The target here is thiamine-phosphate kinase from Pseudomonadota, an enzyme that uses ATP to phosphorylate thiamine phosphate. The site poses a mixed chemical problem. Its middle is greasy: L92, A96, L129, L132, F133 and P102 offer nonpolar surface to bury, and I174 and L180 extend it to one side. Charges surround that surface, with K37, K85, K86, K101 and R165 positive and D94, E131, D134 and D182 negative. A binder must cover the nonpolar part without stranding a charge or leaving one facing its like. The structures and the binding effects described below all come from computation; none was measured.

Target sequence: MTKQFLQSPPSNTHKLGEFELIRDIFKTRAEQMMKAKPQHAPLLGIGDDGAVIASRPNEELVITTDMLVADRHFFADADPYLVGKKSLAVNLSDLAAMGAKPTGFTLALALPKQRQAWLHGFANGLFDLAELFDCHLIGGDTCQGPLTISITAFGVIPSGQAIKRSGAQVGDSIWVSGELGDARLDIAY

The binder is a 64-residue minibinder with three helices. At the outset, Y33 on helix 2 and M54 and L57 on helix 3 covered L132 and F133 of the target, while the binder's K37 formed a salt bridge with D134. The N-terminal strand of residues paired with the target's backbone near V176.

Starting binder: GISYYSARELKKEFQKMPPEELEKAADKFIKEYKKEKEKGDDDEDGEDLEIIAMALLAALFMNL

Structure prediction before any mutation:
Amino acid sequence: MTKQFLQSPPSNTHKLGEFELIRDIFKTRAEQMMKAKPQHAPLLGIGDDGAVIASRPNEELVITTDMLVADRHFFADADPYLVGKKSLAVNLSDLAAMGAKPTGFTLALALPKQRQAWLHGFANGLFDLAELFDCHLIGGDTCQGPLTISITAFGVIPSGQAIKRSGAQVGDSIWVSGELGDARLDIAY
Amino acid sequence: GISYYSARELKKEFQKMPPEELEKAADKFIKEYKKEKEKGDDDEDGEDLEIIAMALLAALFMNL
Repeated sequence: MTKQFLQSPPSNTHKLGEFELIRDIFKTRAEQMMKAKPQHAPLLGIGDDGAVIASRPNEELVITTDMLVADRHFFADADPYLVGKKSLAVNLSDLAAMGAKPTGFTLALALPKQRQAWLHGFANGLFDLAELFDCHLIGGDTCQGPLTISITAFGVIPSGQAIKRSGAQVGDSIWVSGELGDARLDIAY
Repeated sequence: GISYYSARELKKEFQKMPPEELEKAADKFIKEYKKEKEKGDDDEDGEDLEIIAMALLAALFMNL
């Protein structure tokens, strides 16, 4: 706090740094999604010091996180659109394994300088998947660094129904007729 | 025949599929899931399709 009072005010030119422009891209896309897909939208979304999500009676929050590092979890030259989809898909799969419906996520991104084309492709893949599952980007941060993607995802489940690795039950099964590669799916309980 | 899968088992089974078959399955199930979402119903078929779609997509992108 004290150091901020000793600093000069910013210029009136409103010129944004590269990583401020990057954060604005994610904020803009998240706000557009909130308008288009109000289901599971946060009460207060990305762009503040924190997000606010509604707490509902008889629901429990499920939280999962993954970290993807370039050249460890994906090739650094991989298609950014597919990397965007992968980064969210791995978290969505963990929520599904717990029996949770996805609602939101945060994105912490370290990115090398001058990767605008990569970033647009990444954002397109990320939001294509987010919109498909009504899973809203509600917060995060972007900084300069080696390409690293960390997503923490949130889901909801009725109270007492989280599927634990040790506690799987018969009612947690999905019944599939035919081969899984077949387009037909019959679901029975 | 009829098979029973937990959500965790679905992910593992999809990861065993050849990539071409996985892509075809993903295309078909994602289209069906989108159709169920357009109905606006909060039924069990739509919930199971959502789980299948998420597991399929995770498996599809594992090999990047």

The first step combined E9Q, F29Y and F61Y. E9 had no steady contact with the target, F29 packed against L185, and F61 lay on K85 and K86. The predicted effect was neutral, so the baseline stayed as it was. Y29 reached the backbone of E179, L180 and G181 through hydrogen bonds, and Y61 kept the contacts of F61. However, I2 lost its packing on W175 and R8 a hydrogen bond to the backbone of A97, which may have offset the new bonds.

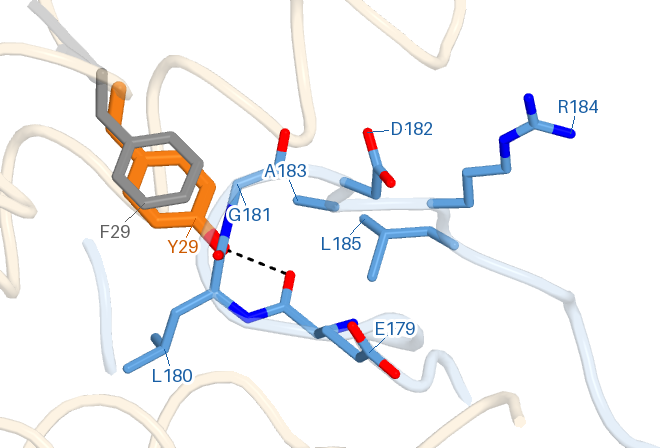
F29Y on the binder, with the old side chain in gray, the new one in orange and target residues E179 to L185 in blue. Throughout, dashed lines are the polar contacts of just the one model drawn; the text counts only contacts that most of the models share.

The second step paired Y33F with E50N. Y33 packed on L132 and F133, and E50 also rested against F133. The double mutant was a poorer predicted binder and was dropped. The model did not settle on a reliable placement for it, so its new contacts cannot be read. One edit removed a hydroxyl and the other a negative charge; the step does not show which mattered.

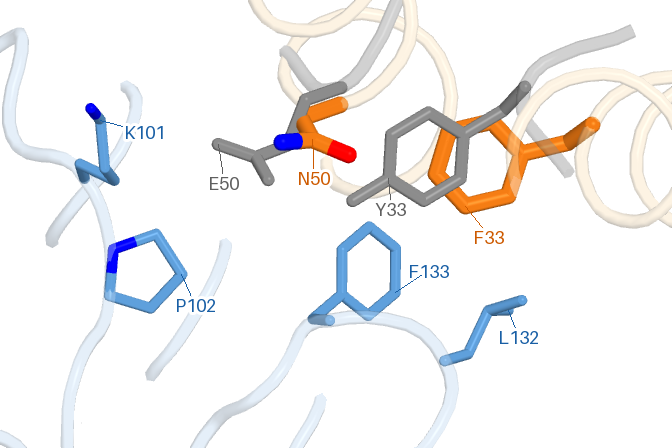
Y33F and E50N on the binder, near target residues K101, P102, L132 and F133.

Next came A25L alone, on helix 2, where A25 had no steady contact with the target. This edit was predicted to be harmless, bringing neither gain nor loss, and the baseline did not change. L25 did pack on L185, and D45 of the binder picked up a hydrogen bond to Y189. The added nonpolar contact was probably too peripheral to count for much.

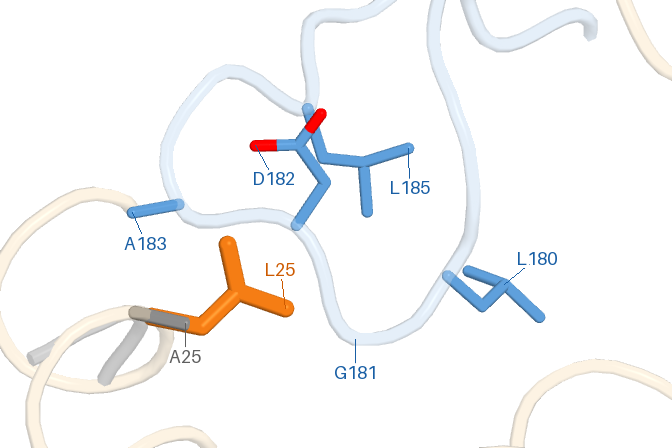
A25L on the binder, with target residues L180 to L185.

The fourth step joined K34E, E44N and D45A. K34 packed on L132, E44 only grazed Y189, and D45 had no steady contact. Predicted binding was about level with the baseline, which was kept. E34 still packed on L132, while N44 and A45 touched nothing steadily. No charged partner was seen for residue 34 in either form, which may be why reversing its charge cost so little.

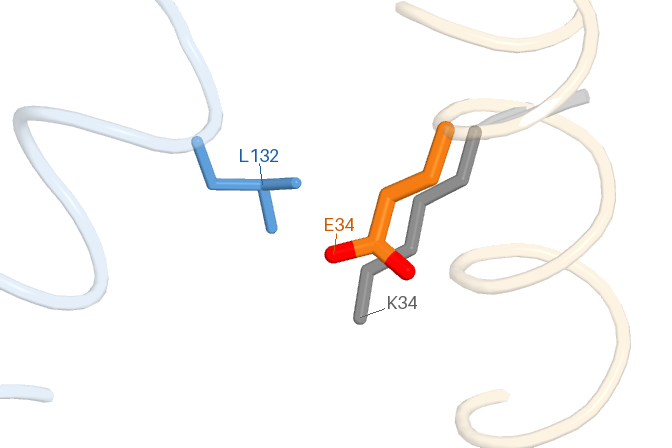
K34E on the binder, beside L132 of the target.

The fifth step made K11R, E47R and F61Y together. K11 packed on S93, E47 had no steady contact, and F61 lay across K85 and K86. This version was a better predicted binder, and all three edits were carried into a new baseline. R11 added a salt bridge with D94 and a hydrogen bond to S93, R47 hydrogen-bonded to the backbone of G99, and Y61 packed as F61 had. The new polar contacts of the two arginines are a plausible source of the gain, though the edits were not separated.

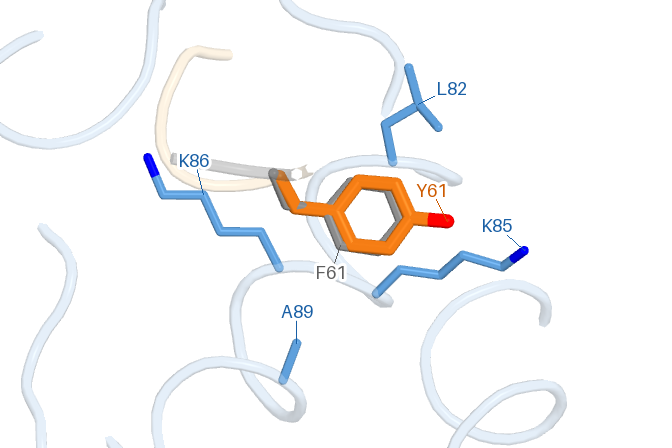
F61Y on the binder, with target residues L82, K85, K86 and A89.

On that baseline, A58G was tried by itself. A58, on helix 3, made only slight contact with A89 and S93. The edit was predicted to stabilize the complex, and G58 joined the baseline. The contacts do not explain why: G58 touched the same two residues just as lightly, and hydrogen bonds from R8 to the backbone of A97 and from R11 to S93 were lost. The salt bridge between R11 and D94 was not among the losses.

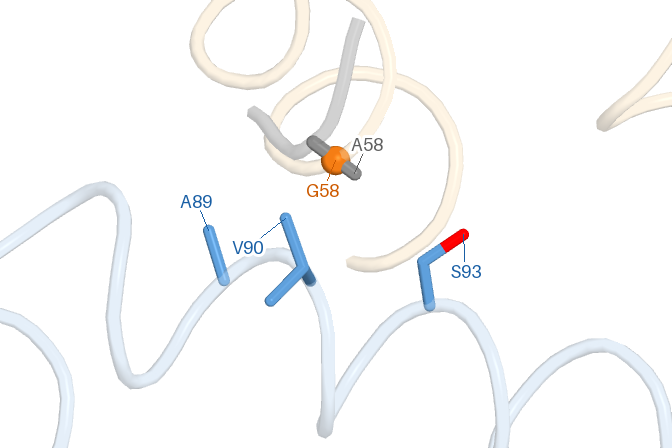
A58G on the binder, near target residues A89, V90 and S93.

The seventh step combined S3T with F29Y. S3 paired backbone to backbone with V176, and F29 now packed on L185, D186 and I187. The predicted effect was negligible, and neither edit was kept. T3 preserved the backbone pairing, as expected when only the side chain changes. Y29 gained a hydrogen bond to the backbone of L185 but no longer packed on D186, a trade that may have come out even.

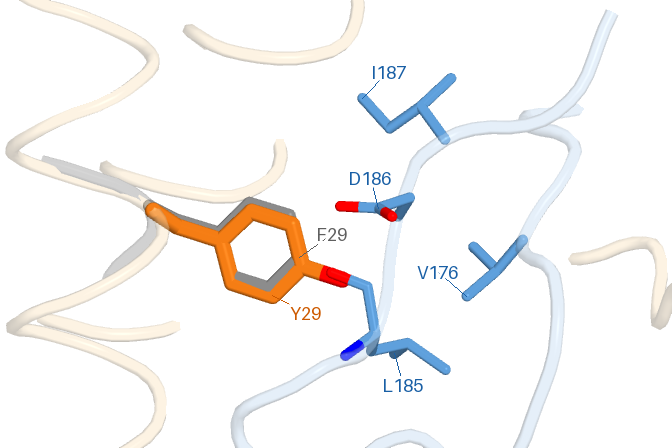
F29Y on the binder, with target residues V176, L185, D186 and I187.

Then Y4V, K28N and K37E were made at once. Y4 packed on W175, and K28 hydrogen-bonded to the backbone of L185. The binder's K37 hydrogen-bonded to the backbone of L132 and formed a salt bridge with D134, despite sitting close to the target's own K37. The trio was predicted to destabilize the complex, and the baseline stood. V4 still packed on W175, but N28 merely brushed A183, and E37 lost both of the lysine's bonds and faced D134 with a matching negative charge. That repulsion is a likely contributor, although the loss at residue 28 may have added to it.

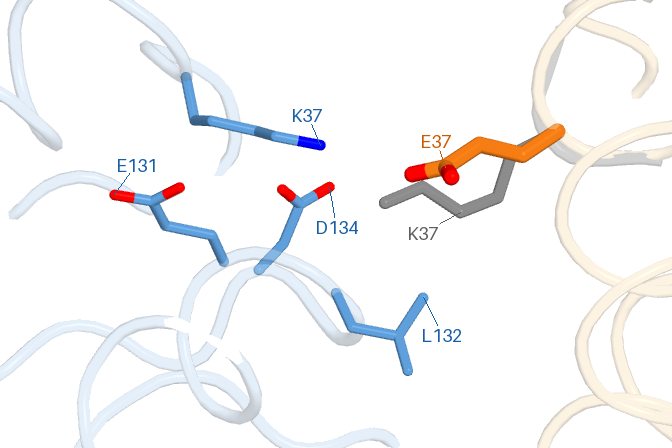
K37E on the binder, with target residues K37, E131, L132 and D134.

The ninth step paired Y4P with A55L. Y4 packed on W175, and A55 lightly touched S93 and A96. Together they were predicted to be helpful, and both entered the baseline. The binder shifted on the target: P4 now packed on M98 and I163, L55 packed on A96, and Y5 reached A168. In exchange, G1 lost its backbone pairing with G178, and I2 its packing on W175 and A188. More nonpolar contact near A96 and M98 may explain the gain, but the two edits and the shift cannot be told apart.

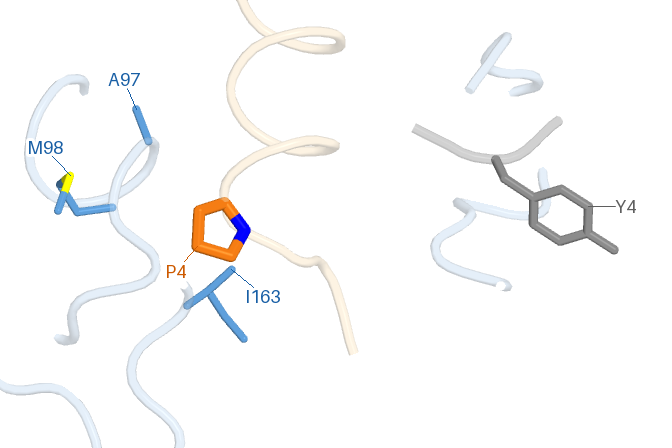
Y4P on the binder, with the old binder laid onto the new pose and target residues A97, M98 and I163 shown.

From this new position, I30V and E50M were tested together. I30 packed on L132, while E50 packed on F133 and formed a salt bridge with K101. The pair was predicted to be neutral and was not adopted. V30 kept its contact with L132. M50 gave up the salt bridge but packed on K101, P102 and F133, so nonpolar contact may have made up for the lost charge pairing.

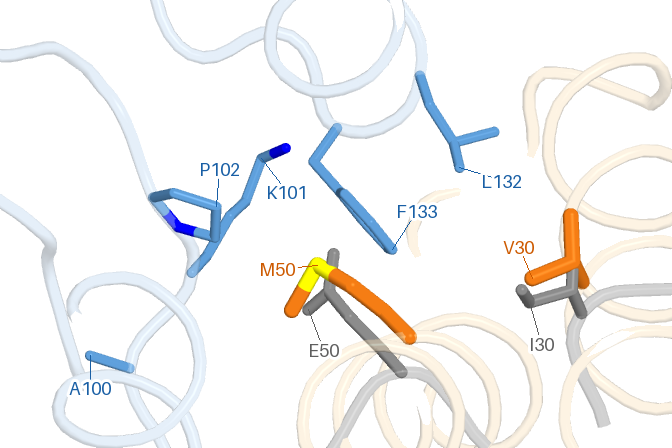
I30V and E50M on the binder, with target residues A100, K101, P102, L132 and F133.

M54F followed as a single edit. M54 sat in the center of the interface, packed on L92, A96, P102 and F133. The phenylalanine version was a poorer predicted binder, and M54 stayed. F54 touched the same four residues, yet the binder shifted again, and A7 lost its packing on A97 and A53 its packing on F133. A bulkier, more rigid ring probably fits this crowded spot less well than methionine's flexible chain.

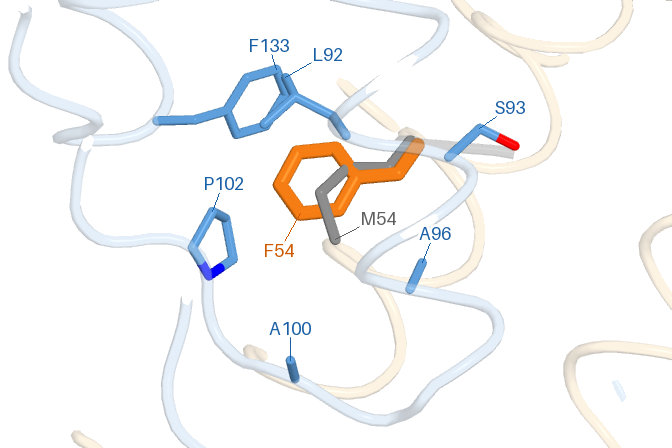
M54F on the binder, with target residues L92, S93, A96, A100, P102 and F133.

F29Y was then tried alone. In the shifted pose, F29 packed on A183. Predicted binding barely moved, and F29 remained. Y29 made only light contact with A183, R184 and L185, and no hydrogen bond appeared. The added hydroxyl seems to have found no useful partner here.

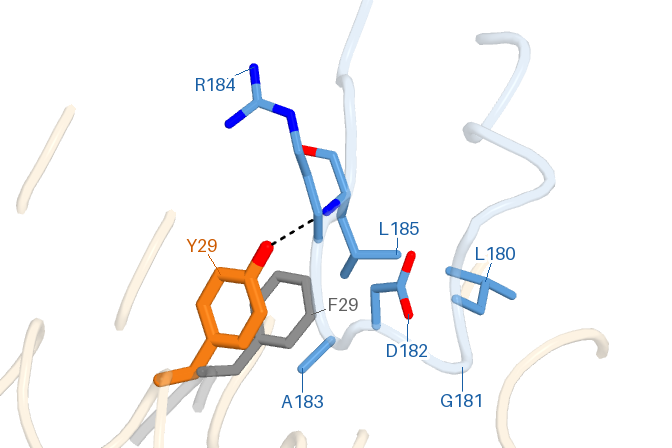
F29Y on the binder, with target residues L180 to L185.

The next step combined Y33K with L64M. Y33 packed on L132 and F133, and L64 lightly touched L82 and K86. The predicted effect was negative, and both edits were discarded. K33 only grazed L132, and packing was also lost at P4, Y5 and K34. M64 did gain, packing on L82 while its backbone hydrogen-bonded to K86. Replacing an aromatic ring with a charged chain over a nonpolar patch is the likelier cause, though the two edits were not tested apart.

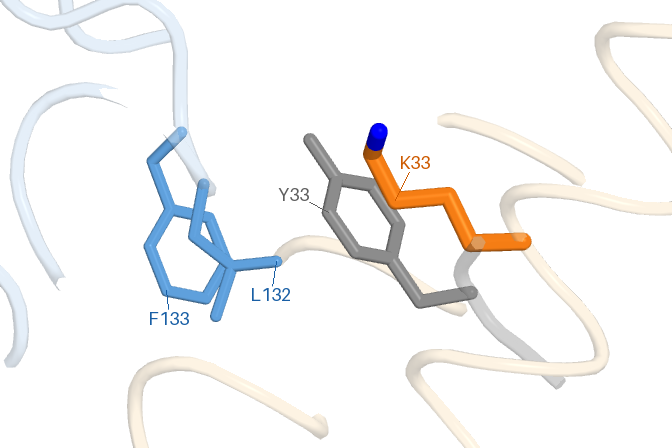
Y33K on the binder, beside target residues L132 and F133.

E9Q came back, this time alone. E9, on helix 1, had no steady contact with the target. The swap was predicted to be harmless, with no real change in binding, and E9 was retained. Q9 made no steady contact either, and the only listed difference was the loss of P4's packing on I163. A residue that does not engage the target would be expected to have little influence.

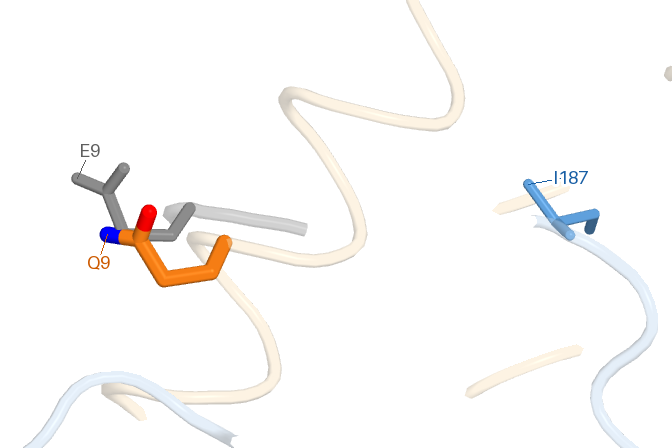
E9Q on the binder, with target residue I187.

Y61L revisited the end of helix 3, where Y61 packed on K85, K86 and A89. The leucine version was predicted to bind about as well as the baseline, and Y61 stayed. L61 packed on the same three residues. A large nonpolar surface appears to be enough here, with no clear need for the ring or its hydroxyl.

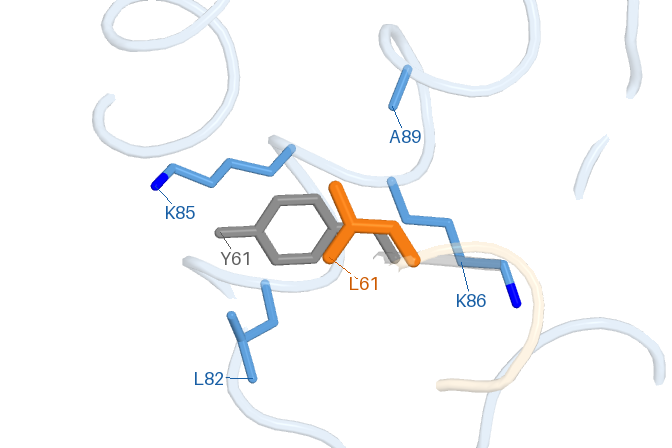
Y61L on the binder, with target residues L82, K85, K86 and A89.

The sixteenth step joined P19K with A25L. Neither P19 nor A25, both on helix 2, had a steady contact with the target. The pair made no predicted difference of note, and neither edit was carried forward. K19 still touched nothing, L25 packed on L180, and L64 gained packing on L82, V83 and K86. Extra contacts at the rim again brought no clear benefit.

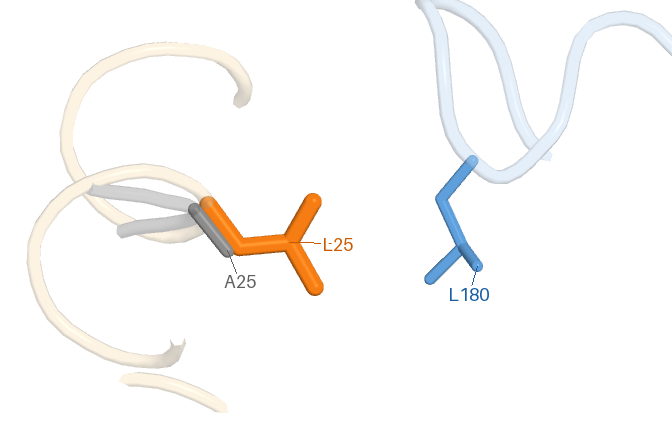
A25L on the binder, beside L180 of the target.

The best design overall was therefore the one from the ninth step, carrying Y4P, K11R, E47R, A55L, A58G and F61Y. It is predicted to be a far better binder than the starting design, with a confidently modelled interface.

Final binder: GISPYSARELRKEFQKMPPEELEKAADKFIKEYKKEKEKGDDDEDGRDLEIIAMLLLGALYMNL

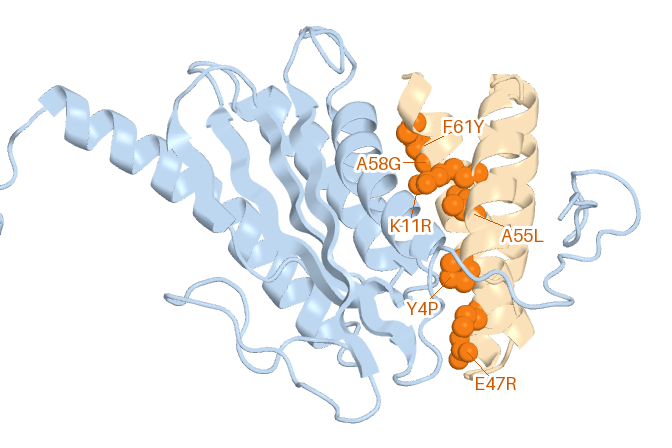
The whole final complex, with the target in pale blue, the binder in pale orange and the side chains that differ from the start as orange spheres.

The predictions favor a binder that fills the nonpolar center first. Residue 33 should probably stay tyrosine, since it covers L132 and F133, and both steps that changed it did worse, though each carried a second edit. Residue 54 wants methionine; phenylalanine alone was harmful despite touching the same residues. Around these, nonpolar side chains at 30 and 57 suit L132 and F133, and valine served at 30 about as well as isoleucine. A proline at 4 and a leucine at 55 look favorable as a pair, resting on M98, I163 and A96.

Charge matters where a partner is close. A positive residue at 37 suits D134, and a negative one there is best avoided, though that evidence comes from a triple edit. Arginine at 11 matches D94, again with its share of the gain unproven. Residue 50 is more forgiving: glutamate can pair with K101, but methionine came out level alongside I30V. At 61, any of phenylalanine, tyrosine or leucine can cover K85 and K86. Glycine at 58 was favored on its own, for reasons the contacts do not reveal.

Edits at 9, 25 and 29 repeatedly changed little, so the edge of helix 2 and the outer face of helix 1 offer less to work with. A new contact there is no promise of better predicted binding; keeping the center well packed and its charges matched counts for more.